Exposed hydrophobic side chains lie among glutamates and lysines on this largely helical site of a bacterial DUF721 domain-containing protein. An antibody Fv docked here faces the problem of covering nonpolar surface without stranding the neighboring charges away from water. All structures and effects on binding described below come from calculation rather than measurement.

Target: MKLNQQLNLKEVLLAALKSKLNSSDYCALLLYEKWESICGKEISEKTKPKSLYKNVLTVSVENPVLIFELGFIKNEFITKINEFFSSEINGLHLDKTIKIKNIRFVNK

Starting Fv: VH: EVQLVESGGGLVQPGGSLRLSCAASGFPFSDYSMHWVRQAPGKGLEWVAYISGNGGTTYYADSVKGRFTISADTSKNTAYLQMNSLRAEDTAVYYCAREILGNRNLGFLYWGQGTLVTVSS VL: DIQMTQSPSSLSASVGDRVTITCRASQSIGNKLAWYQQKPGKAPKLLIYSATYLLSGVPSRFSGSRSGTDFTLTISSLQPEDFATYYCQQSKTKPLTFGQGTKVEIK

Folding the sequences together gives this model.
Amino acid sequence: MKLNQQLNLKEVLLAALKSKLNSSDYCALLLYEKWESICGKEISEKTKPKSLYKNVLTVSVENPVLIFELGFIKNEFITKINEFFSSEINGLHLDKTIKIKNIRFVNK
Amino acid sequence: EVQLVESGGGLVQPGGSLRLSCAASGFPFSDYSMHWVRQAPGKGLEWVAYISGNGGTTYYADSVKGRFTISADTSKNTAYLQMNSLRAEDTAVYYCAREILGNRNLGFLYWGQGTLVTVSS
Amino acid sequence: DIQMTQSPSSLSASVGDRVTITCRASQSIGNKLAWYQQKPGKAPKLLIYSATYLLSGVPSRFSGSRSGTDFTLTISSLQPEDFATYYCQQSKTKPLTFGQGTKVEIK
Repeated sequence: MKLNQQLNLKEVLLAALKSKLNSSDYCALLLYEKWESICGKEISEKTKPKSLYKNVLTVSVENPVLIFELGFIKNEFITKINEFFSSEINGLHLDKTIKIKNIRFVNK
Repeated sequence: EVQLVESGGGLVQPGGSLRLSCAASGFPFSDYSMHWVRQAPGKGLEWVAYISGNGGTTYYADSVKGRFTISADTSKNTAYLQMNSLRAEDTAVYYCAREILGNRNLGFLYWGQGTLVTVSS
Repeated sequence: DIQMTQSPSSLSASVGDRVTITCRASQSIGNKLAWYQQKPGKAPKLLIYSATYLLSGVPSRFSGSRSGTDFTLTISSLQPEDFATYYCQQSKTKPLTFGQGTKVEIK
């Protein structure tokens, strides 16, 4: 009982935030929490998802060279993020399909 | 913007030596691995050598192992290929190349213009 | 060492044709395969990485696919600017290796 409650603390916080945030803000939070698993360690150490607005994800990036290079491989991340959203459908953290159309990489 | 500029190519006799340079700009040099890739006239691409960004790890194709040495000088943002005991089959355009995002093994996004090495008597 | 067997060595096609180039790896490389286009006198240009991901800015008529150790580059409707030599390259294990190339000629 007590161990199960401690292991679910993050799930309880996410559920509470789901009910209090609009859909875009909640999706951005979920991406932030899972960022390393989506884009891998090397990229997650140098980038952070910041916001989702009108299906465009804004991602902050450490330096200008990375912004340019990430632009070349943007389609890979759009695919991975949308696959992640699809895998979360039916009640783990999402109750409908959410898709991003584009990513905007910005300097921090 | 990222630029890679090779230099040091030329005509050399068999058994001779030549040092190629790859001057790099537009990125934090020591964070990225550098590669040499060559192409004999009318032939395909052949990977030659690799050096990690910190200079600690090198790899070579079997065809050049023991004869070529890749190195880097981070203070000059320059990679080098020291070619010794040159043979006619080493005749090629030599490119330096850099991968996408350093160590992701995704392929070579940036290439220099190439420098021609001709080994003949 | 991983050998990359590319076919065909050359082909001729008309503008608008669908063109398919294949590469076979001698052992499993997962999705660690890149496709390049090279025009005479120029350095190679990266088109596709990780077998299937089109580099942004590359025309959408290019696509890549994988079935096990067999990899395919497809040009859905050949254009005059697609006259070039195409190379696959495995990026799983050093020494990195290229296919021997496929020369695409436009009639």

Numbering is sequential along each chain and follows no antibody convention. Each mutant is made from, and compared with, the best design so far, called the reference.

## Mutant 1

Light-chain L54→Y is predicted to be tolerated, with no clear gain. The leucine only grazes target N75, while the tyrosine hydrogen-bonds to it through its backbone. Light-chain Y49 loses its bond to the target I73 backbone, possibly offsetting this. The starting design remains the reference.

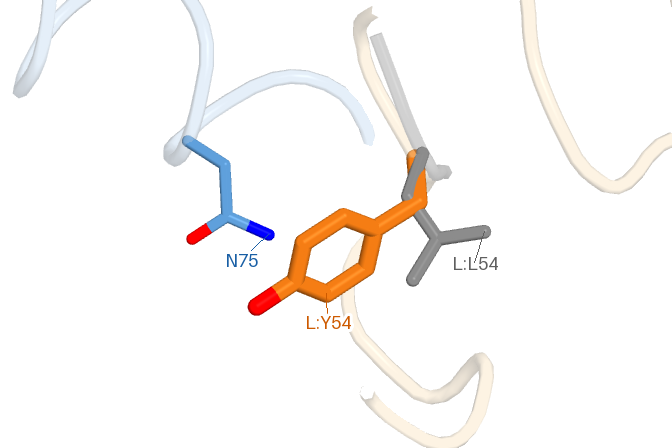
Light-chain L54→Y beside target N75, with the old side chain gray, the new one orange and the target blue. The close-ups each come from a single predicted structure, whose polar contacts are dashed; the text goes by what most predictions agree on, which may be fewer bonds.

## Mutant 2

The calculation strongly disfavors heavy-chain L109→V with light-chain Y49→V. In the reference, L109 rests on target F72, and Y49 lies against target I73 and E76, hydrogen-bonding to both. The valines may be too short, but the mutant yields no reliable pose to inspect.

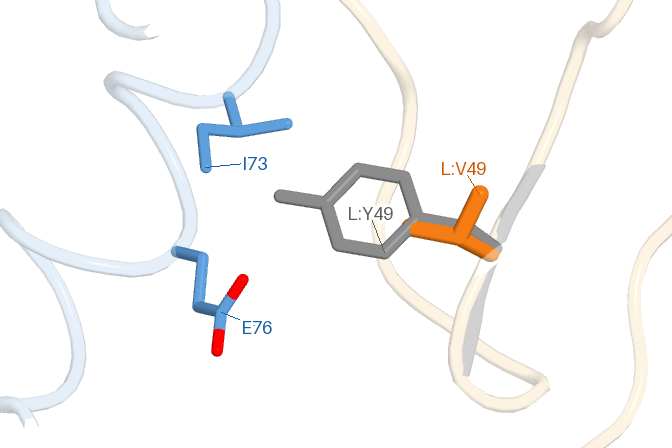
Light-chain Y49→V, overlaid on the reference pose, with target I73 and E76.

## Mutant 3

Heavy-chain Y32→V with light-chain Y49→L is predicted to be very damaging. Y32 only skims target V65, L66 and E69, making loss of the more engaged Y49 the likelier cause. The complex cannot be modelled confidently, so this remains an inference.

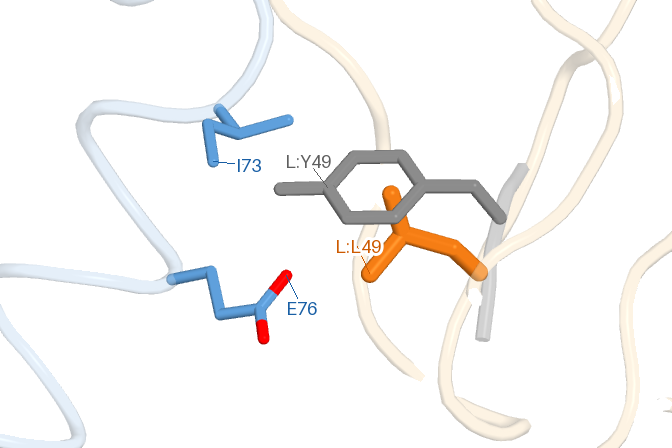
Light-chain Y49→L with target I73 and E76.

## Mutant 4

Heavy-chain Y32→H and G102→Y together are predicted to be neutral, and neither is kept. H32 gives up the tyrosine's faint contacts, while Y102 reaches target K46 and L66 from a previously unengaged position. Light-chain Y49 loses its bond to the target I73 backbone, so gains and losses may cancel.

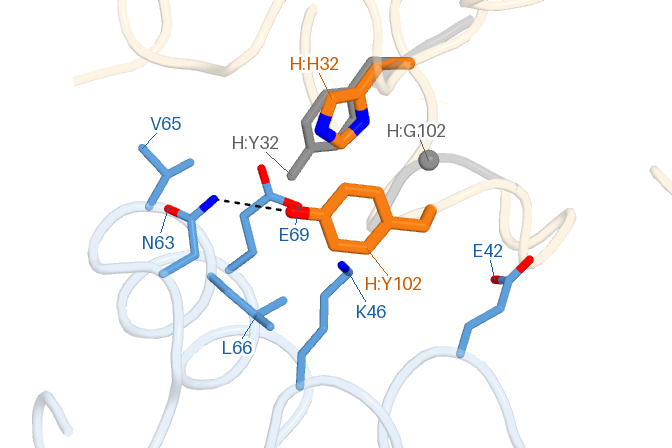
Heavy-chain G102→Y and Y32→H near target K46, V65, L66 and E69.

## Mutant 5

Light-chain Y49→F plus Y53→Q is strongly disfavored. The first swap removes a hydroxyl that bonds to the target, and the second removes a ring lying against target E76 and T79. Either could matter, and no dependable pose emerges.

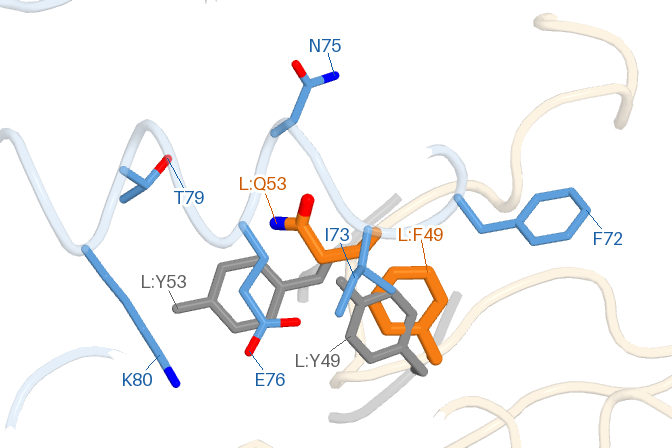
Light-chain Y49→F and Y53→Q near target I73, E76 and T79.

## Mutant 6

Heavy-chain Y32→R is favored by the calculation and becomes the reference. A marginal CDR-H1 contact turns into a salt bridge with target E69, plausibly because arginine offers both reach and complementary charge. That glutamate also gains a hydrogen bond from heavy-chain Y110 and loses its bridge to heavy-chain R98, while light-chain Y49 releases the target I73 backbone.

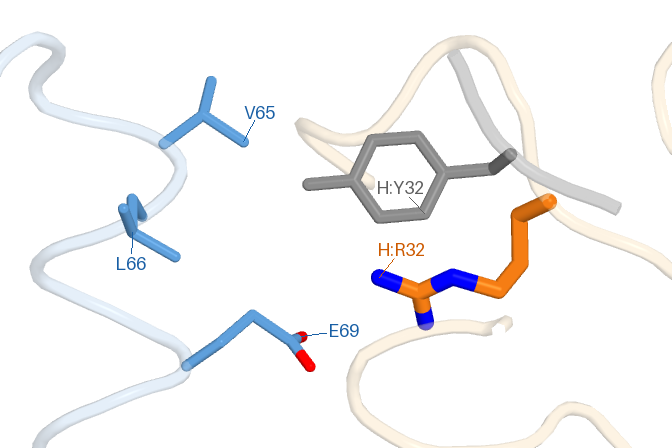
Heavy-chain Y32→R with target V65, L66 and E69.

## Mutant 7

Heavy-chain N103→R with Y110→W is predicted to be advantageous, and both are carried forward. Y110 contacts target F68 and E69, whereas W110 spans target F68 and F72, an aromatic pair that may suit its broader ring. R103 brushes target E42, where the asparagine has no stable contact. Neither swap can be credited alone.

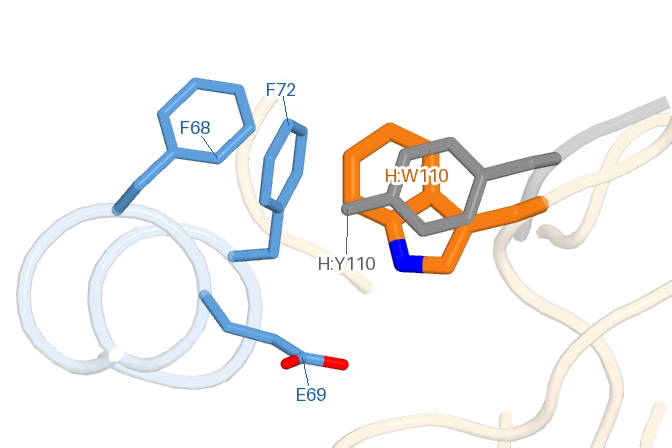
Heavy-chain Y110→W with target F68, E69 and F72.

## Mutant 8

Light-chain L55→A is heavily disfavored. Alanine still touches target F72, but heavy-chain W110 loses that ring, and light-chain Y49 loses its hydrogen bond to target E76. Leucine's bulk may hold these neighboring contacts in place.

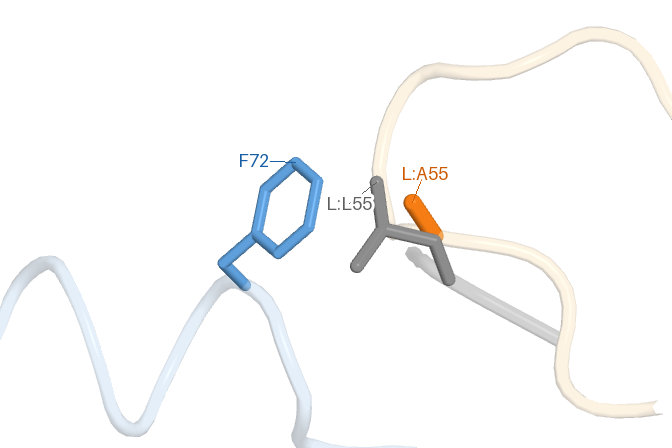
Light-chain L55→A with target F72.

## Mutant 9

Combining heavy-chain R103→L with light-chain Y53→S is predicted to be severely damaging. The pair removes a positive charge near target E42 and a ring covering target E76 and T79. Without a trustworthy pose, the cause stays unresolved.

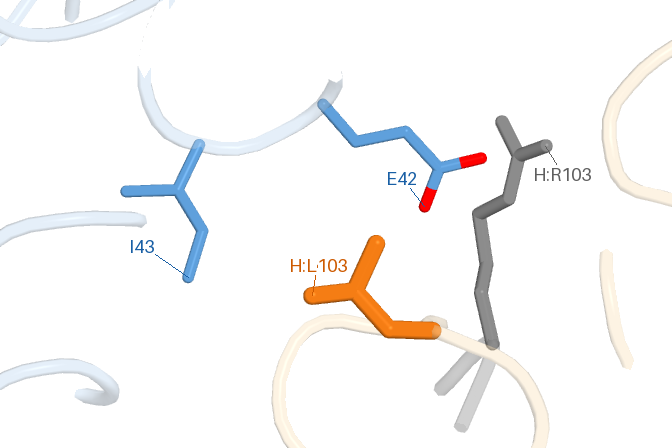
Heavy-chain R103→L with target E42 and I43.

## Mutant 10

Heavy-chain I100→L with light-chain Y49→I is strongly disfavored. Both original residues press against target I73. Now L100 meets target E69 instead, while I49 scarcely reaches I73 and cannot bond to target E76. New contacts from light-chain Y53 to target I73 and E76 apparently fail to compensate.

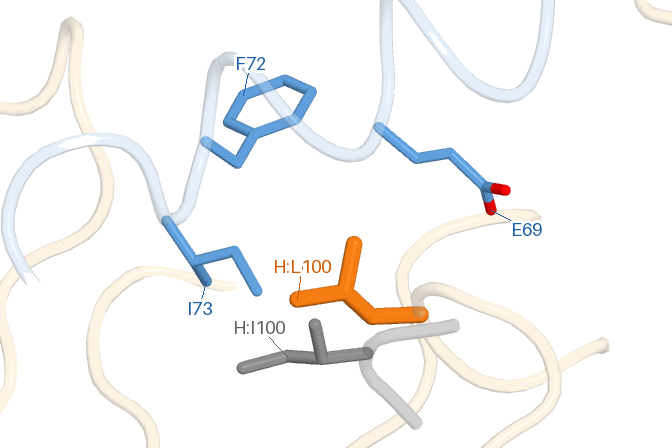
Heavy-chain I100→L with target E69, F72 and I73.

## Mutant 11

On its own, heavy-chain I100→Y is predicted to be very damaging. Tyrosine retains contact with target I73 and adds hydrogen bonds to the backbone of target E69 and L70. These contacts do not explain the result, though the ring may fit poorly in space suited to isoleucine.

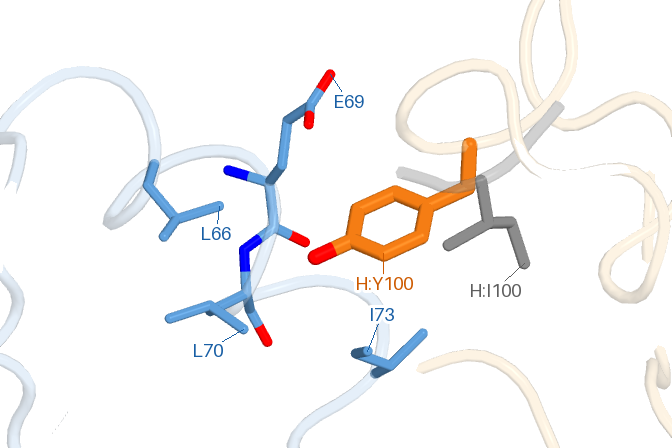
Heavy-chain I100→Y with target L66, E69, L70 and I73.

## Mutant 12

Heavy-chain F27→S with L101→Y is favored, giving a new reference. Y101 keeps leucine's packing with target I43 and L66 and its backbone bond to E69, but trades packing against E69 and I73 for E42. S27 largely withdraws from target V65 and E69. Elsewhere, heavy-chain R103 bonds to the target C39 backbone, and heavy-chain E1 meets target F68. The benefit could stem from either swap or both.

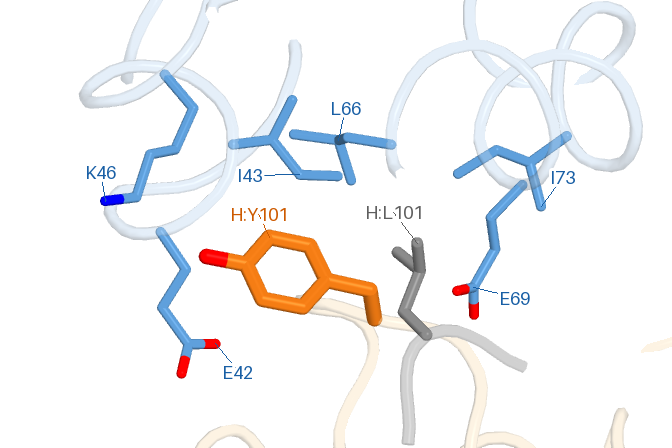
Heavy-chain L101→Y near target E42, I43, L66 and E69.

## Mutant 13

Heavy-chain D31→S with Y101→T is sharply disfavored. Position 31 stays in faint contact with target E42. T101 adds a hydrogen bond to target E69 but no longer covers E42 and I43, and heavy-chain R103 leaves target C39 and E76. Threonine may be too small for this patch.

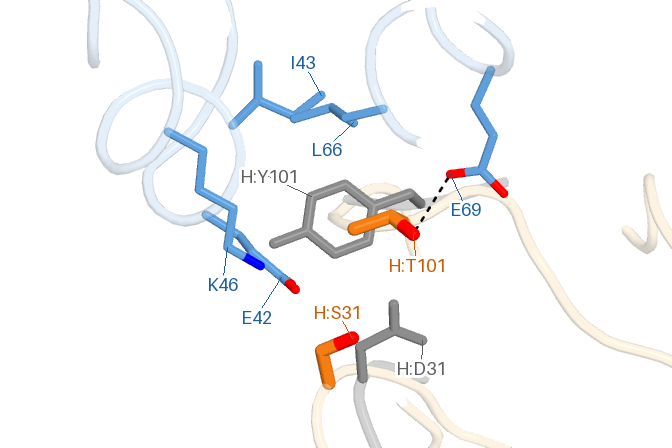
Heavy-chain Y101→T and D31→S near target E42, I43, L66 and E69.

## Mutant 14

For heavy-chain Y101→H with light-chain L54→F, the predicted damage is large. Position 54 keeps its backbone bond to target N75. H101 bonds to target K46 but abandons E42 and I43, while heavy-chain R103 again leaves target C39 and E76. A polar bond seems a poor substitute for the tyrosine's coverage.

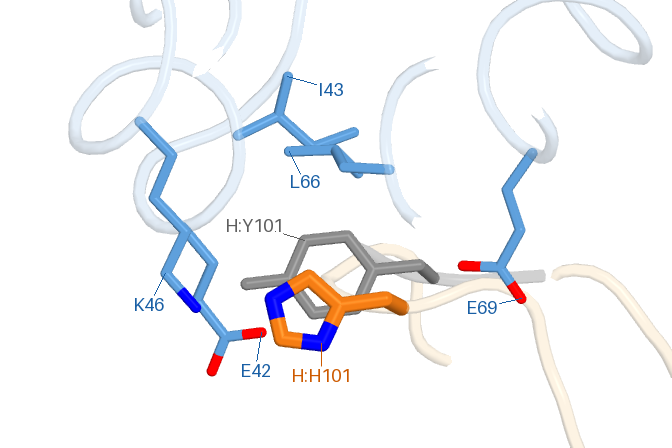
Heavy-chain Y101→H near target E42, I43, K46 and L66.

## Mutant 15

Heavy-chain L109→I is disfavored, though less severely. Isoleucine preserves the contact with target F72 but loses that with E69, and heavy-chain R103 shifts its packing from target C39, E76 and F77 to I73. Branching next to the backbone may be awkward here.

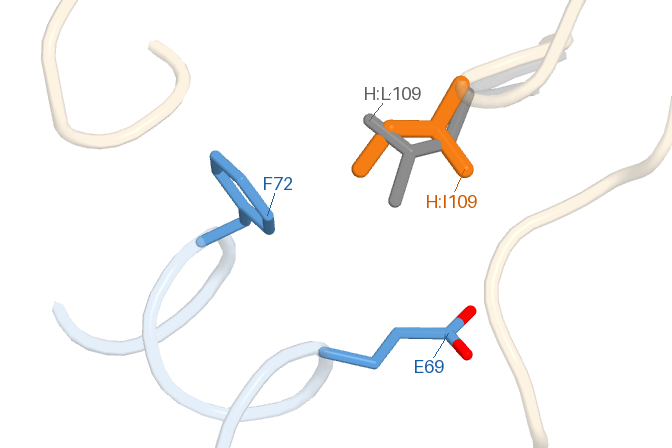
Heavy-chain L109→I with target E69 and F72.

## Mutant 16

Heavy-chain Y101→H with R104→L is predicted to be highly damaging. L104 lies against target E42 and I43 in place of arginine's salt bridge to E42, and H101 retains only the E42 contact. The pose shifts and heavy-chain R32 loses its bridge to target E69, suggesting that the added packing cannot replace the charge pairs.

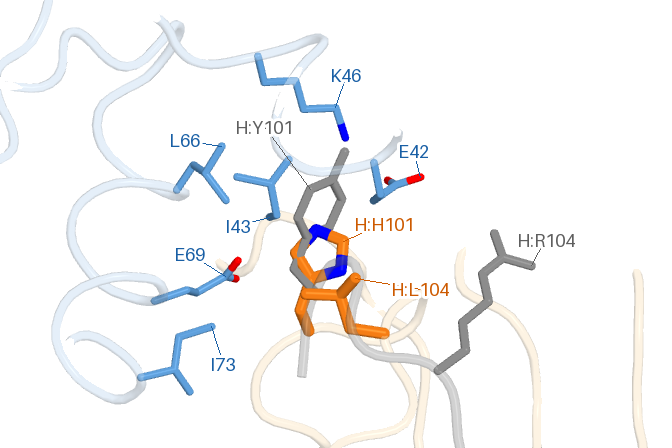
Heavy-chain Y101→H and R104→L near target E42, I43, L66 and E69.

## Mutant 17

Heavy-chain I100→R with Y101→K is strongly disfavored, and no credible pose results. The original residues cover target I43, L66 and I73. Charged side chains are probably costly to bury there, despite the nearby glutamates.

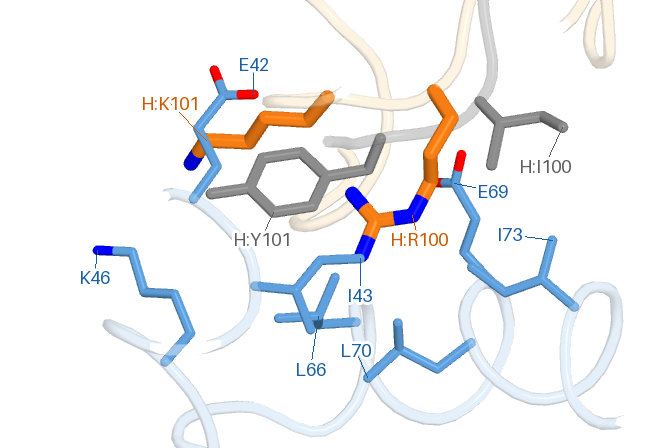
Heavy-chain I100→R and Y101→K, overlaid on the reference pose, near target I43, L66, E69 and I73.

## The resulting design

Mutant 12 is the best overall and is strongly favored over the start by the calculation, with a confidently predicted interface. It carries heavy-chain F27→S, Y32→R, L101→Y, N103→R and Y110→W, with the light chain unchanged.

Final Fv: VH: EVQLVESGGGLVQPGGSLRLSCAASGSPFSDRSMHWVRQAPGKGLEWVAYISGNGGTTYYADSVKGRFTISADTSKNTAYLQMNSLRAEDTAVYYCAREIYGRRNLGFLWWGQGTLVTVSS VL: DIQMTQSPSSLSASVGDRVTITCRASQSIGNKLAWYQQKPGKAPKLLIYSATYLLSGVPSRFSGSRSGTDFTLTISSLQPEDFATYYCQQSKTKPLTFGQGTKVEIK

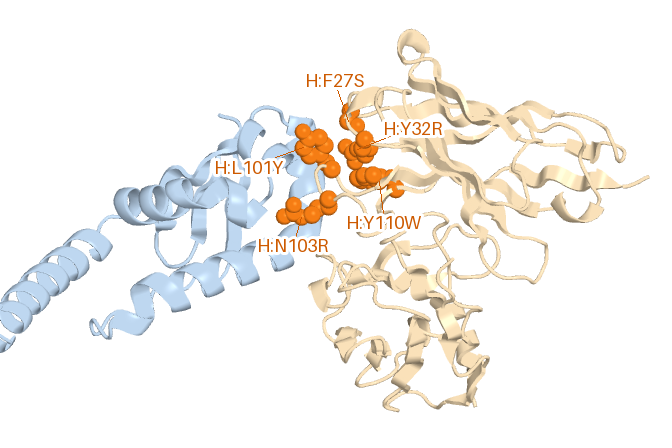
The final complex, with the target pale blue, the binder pale orange and side chains that differ from the start as orange spheres.

The predictions favor closely fitted hydrophobic side chains over target F68, F72 and I73, supplied by heavy-chain I100, L109 and W110 and light-chain L55, while light-chain S56 bonds to the adjacent target backbone. Tyrosines appear to suit the mixed polar and nonpolar patches: heavy-chain Y101 over target E42, I43 and L66, and light-chain Y49 and Y53 around target E76.

The favored design also pairs arginines with glutamates: heavy-chain R32, R103 and R104 bridge to target E69, E76 and E42, respectively, although R103 also sits near the like charge of target K80. Of the retained swaps, only heavy-chain Y32→R is supported in isolation.

The predictions argue against shrinking light-chain L55, reshaping heavy-chain I100 or L109 and, on the evidence of paired swaps, replacing those three tyrosines. They favor keeping the nonpolar contacts intact and pairing the nearby charges over adding hydrogen bonds at the expense of fit.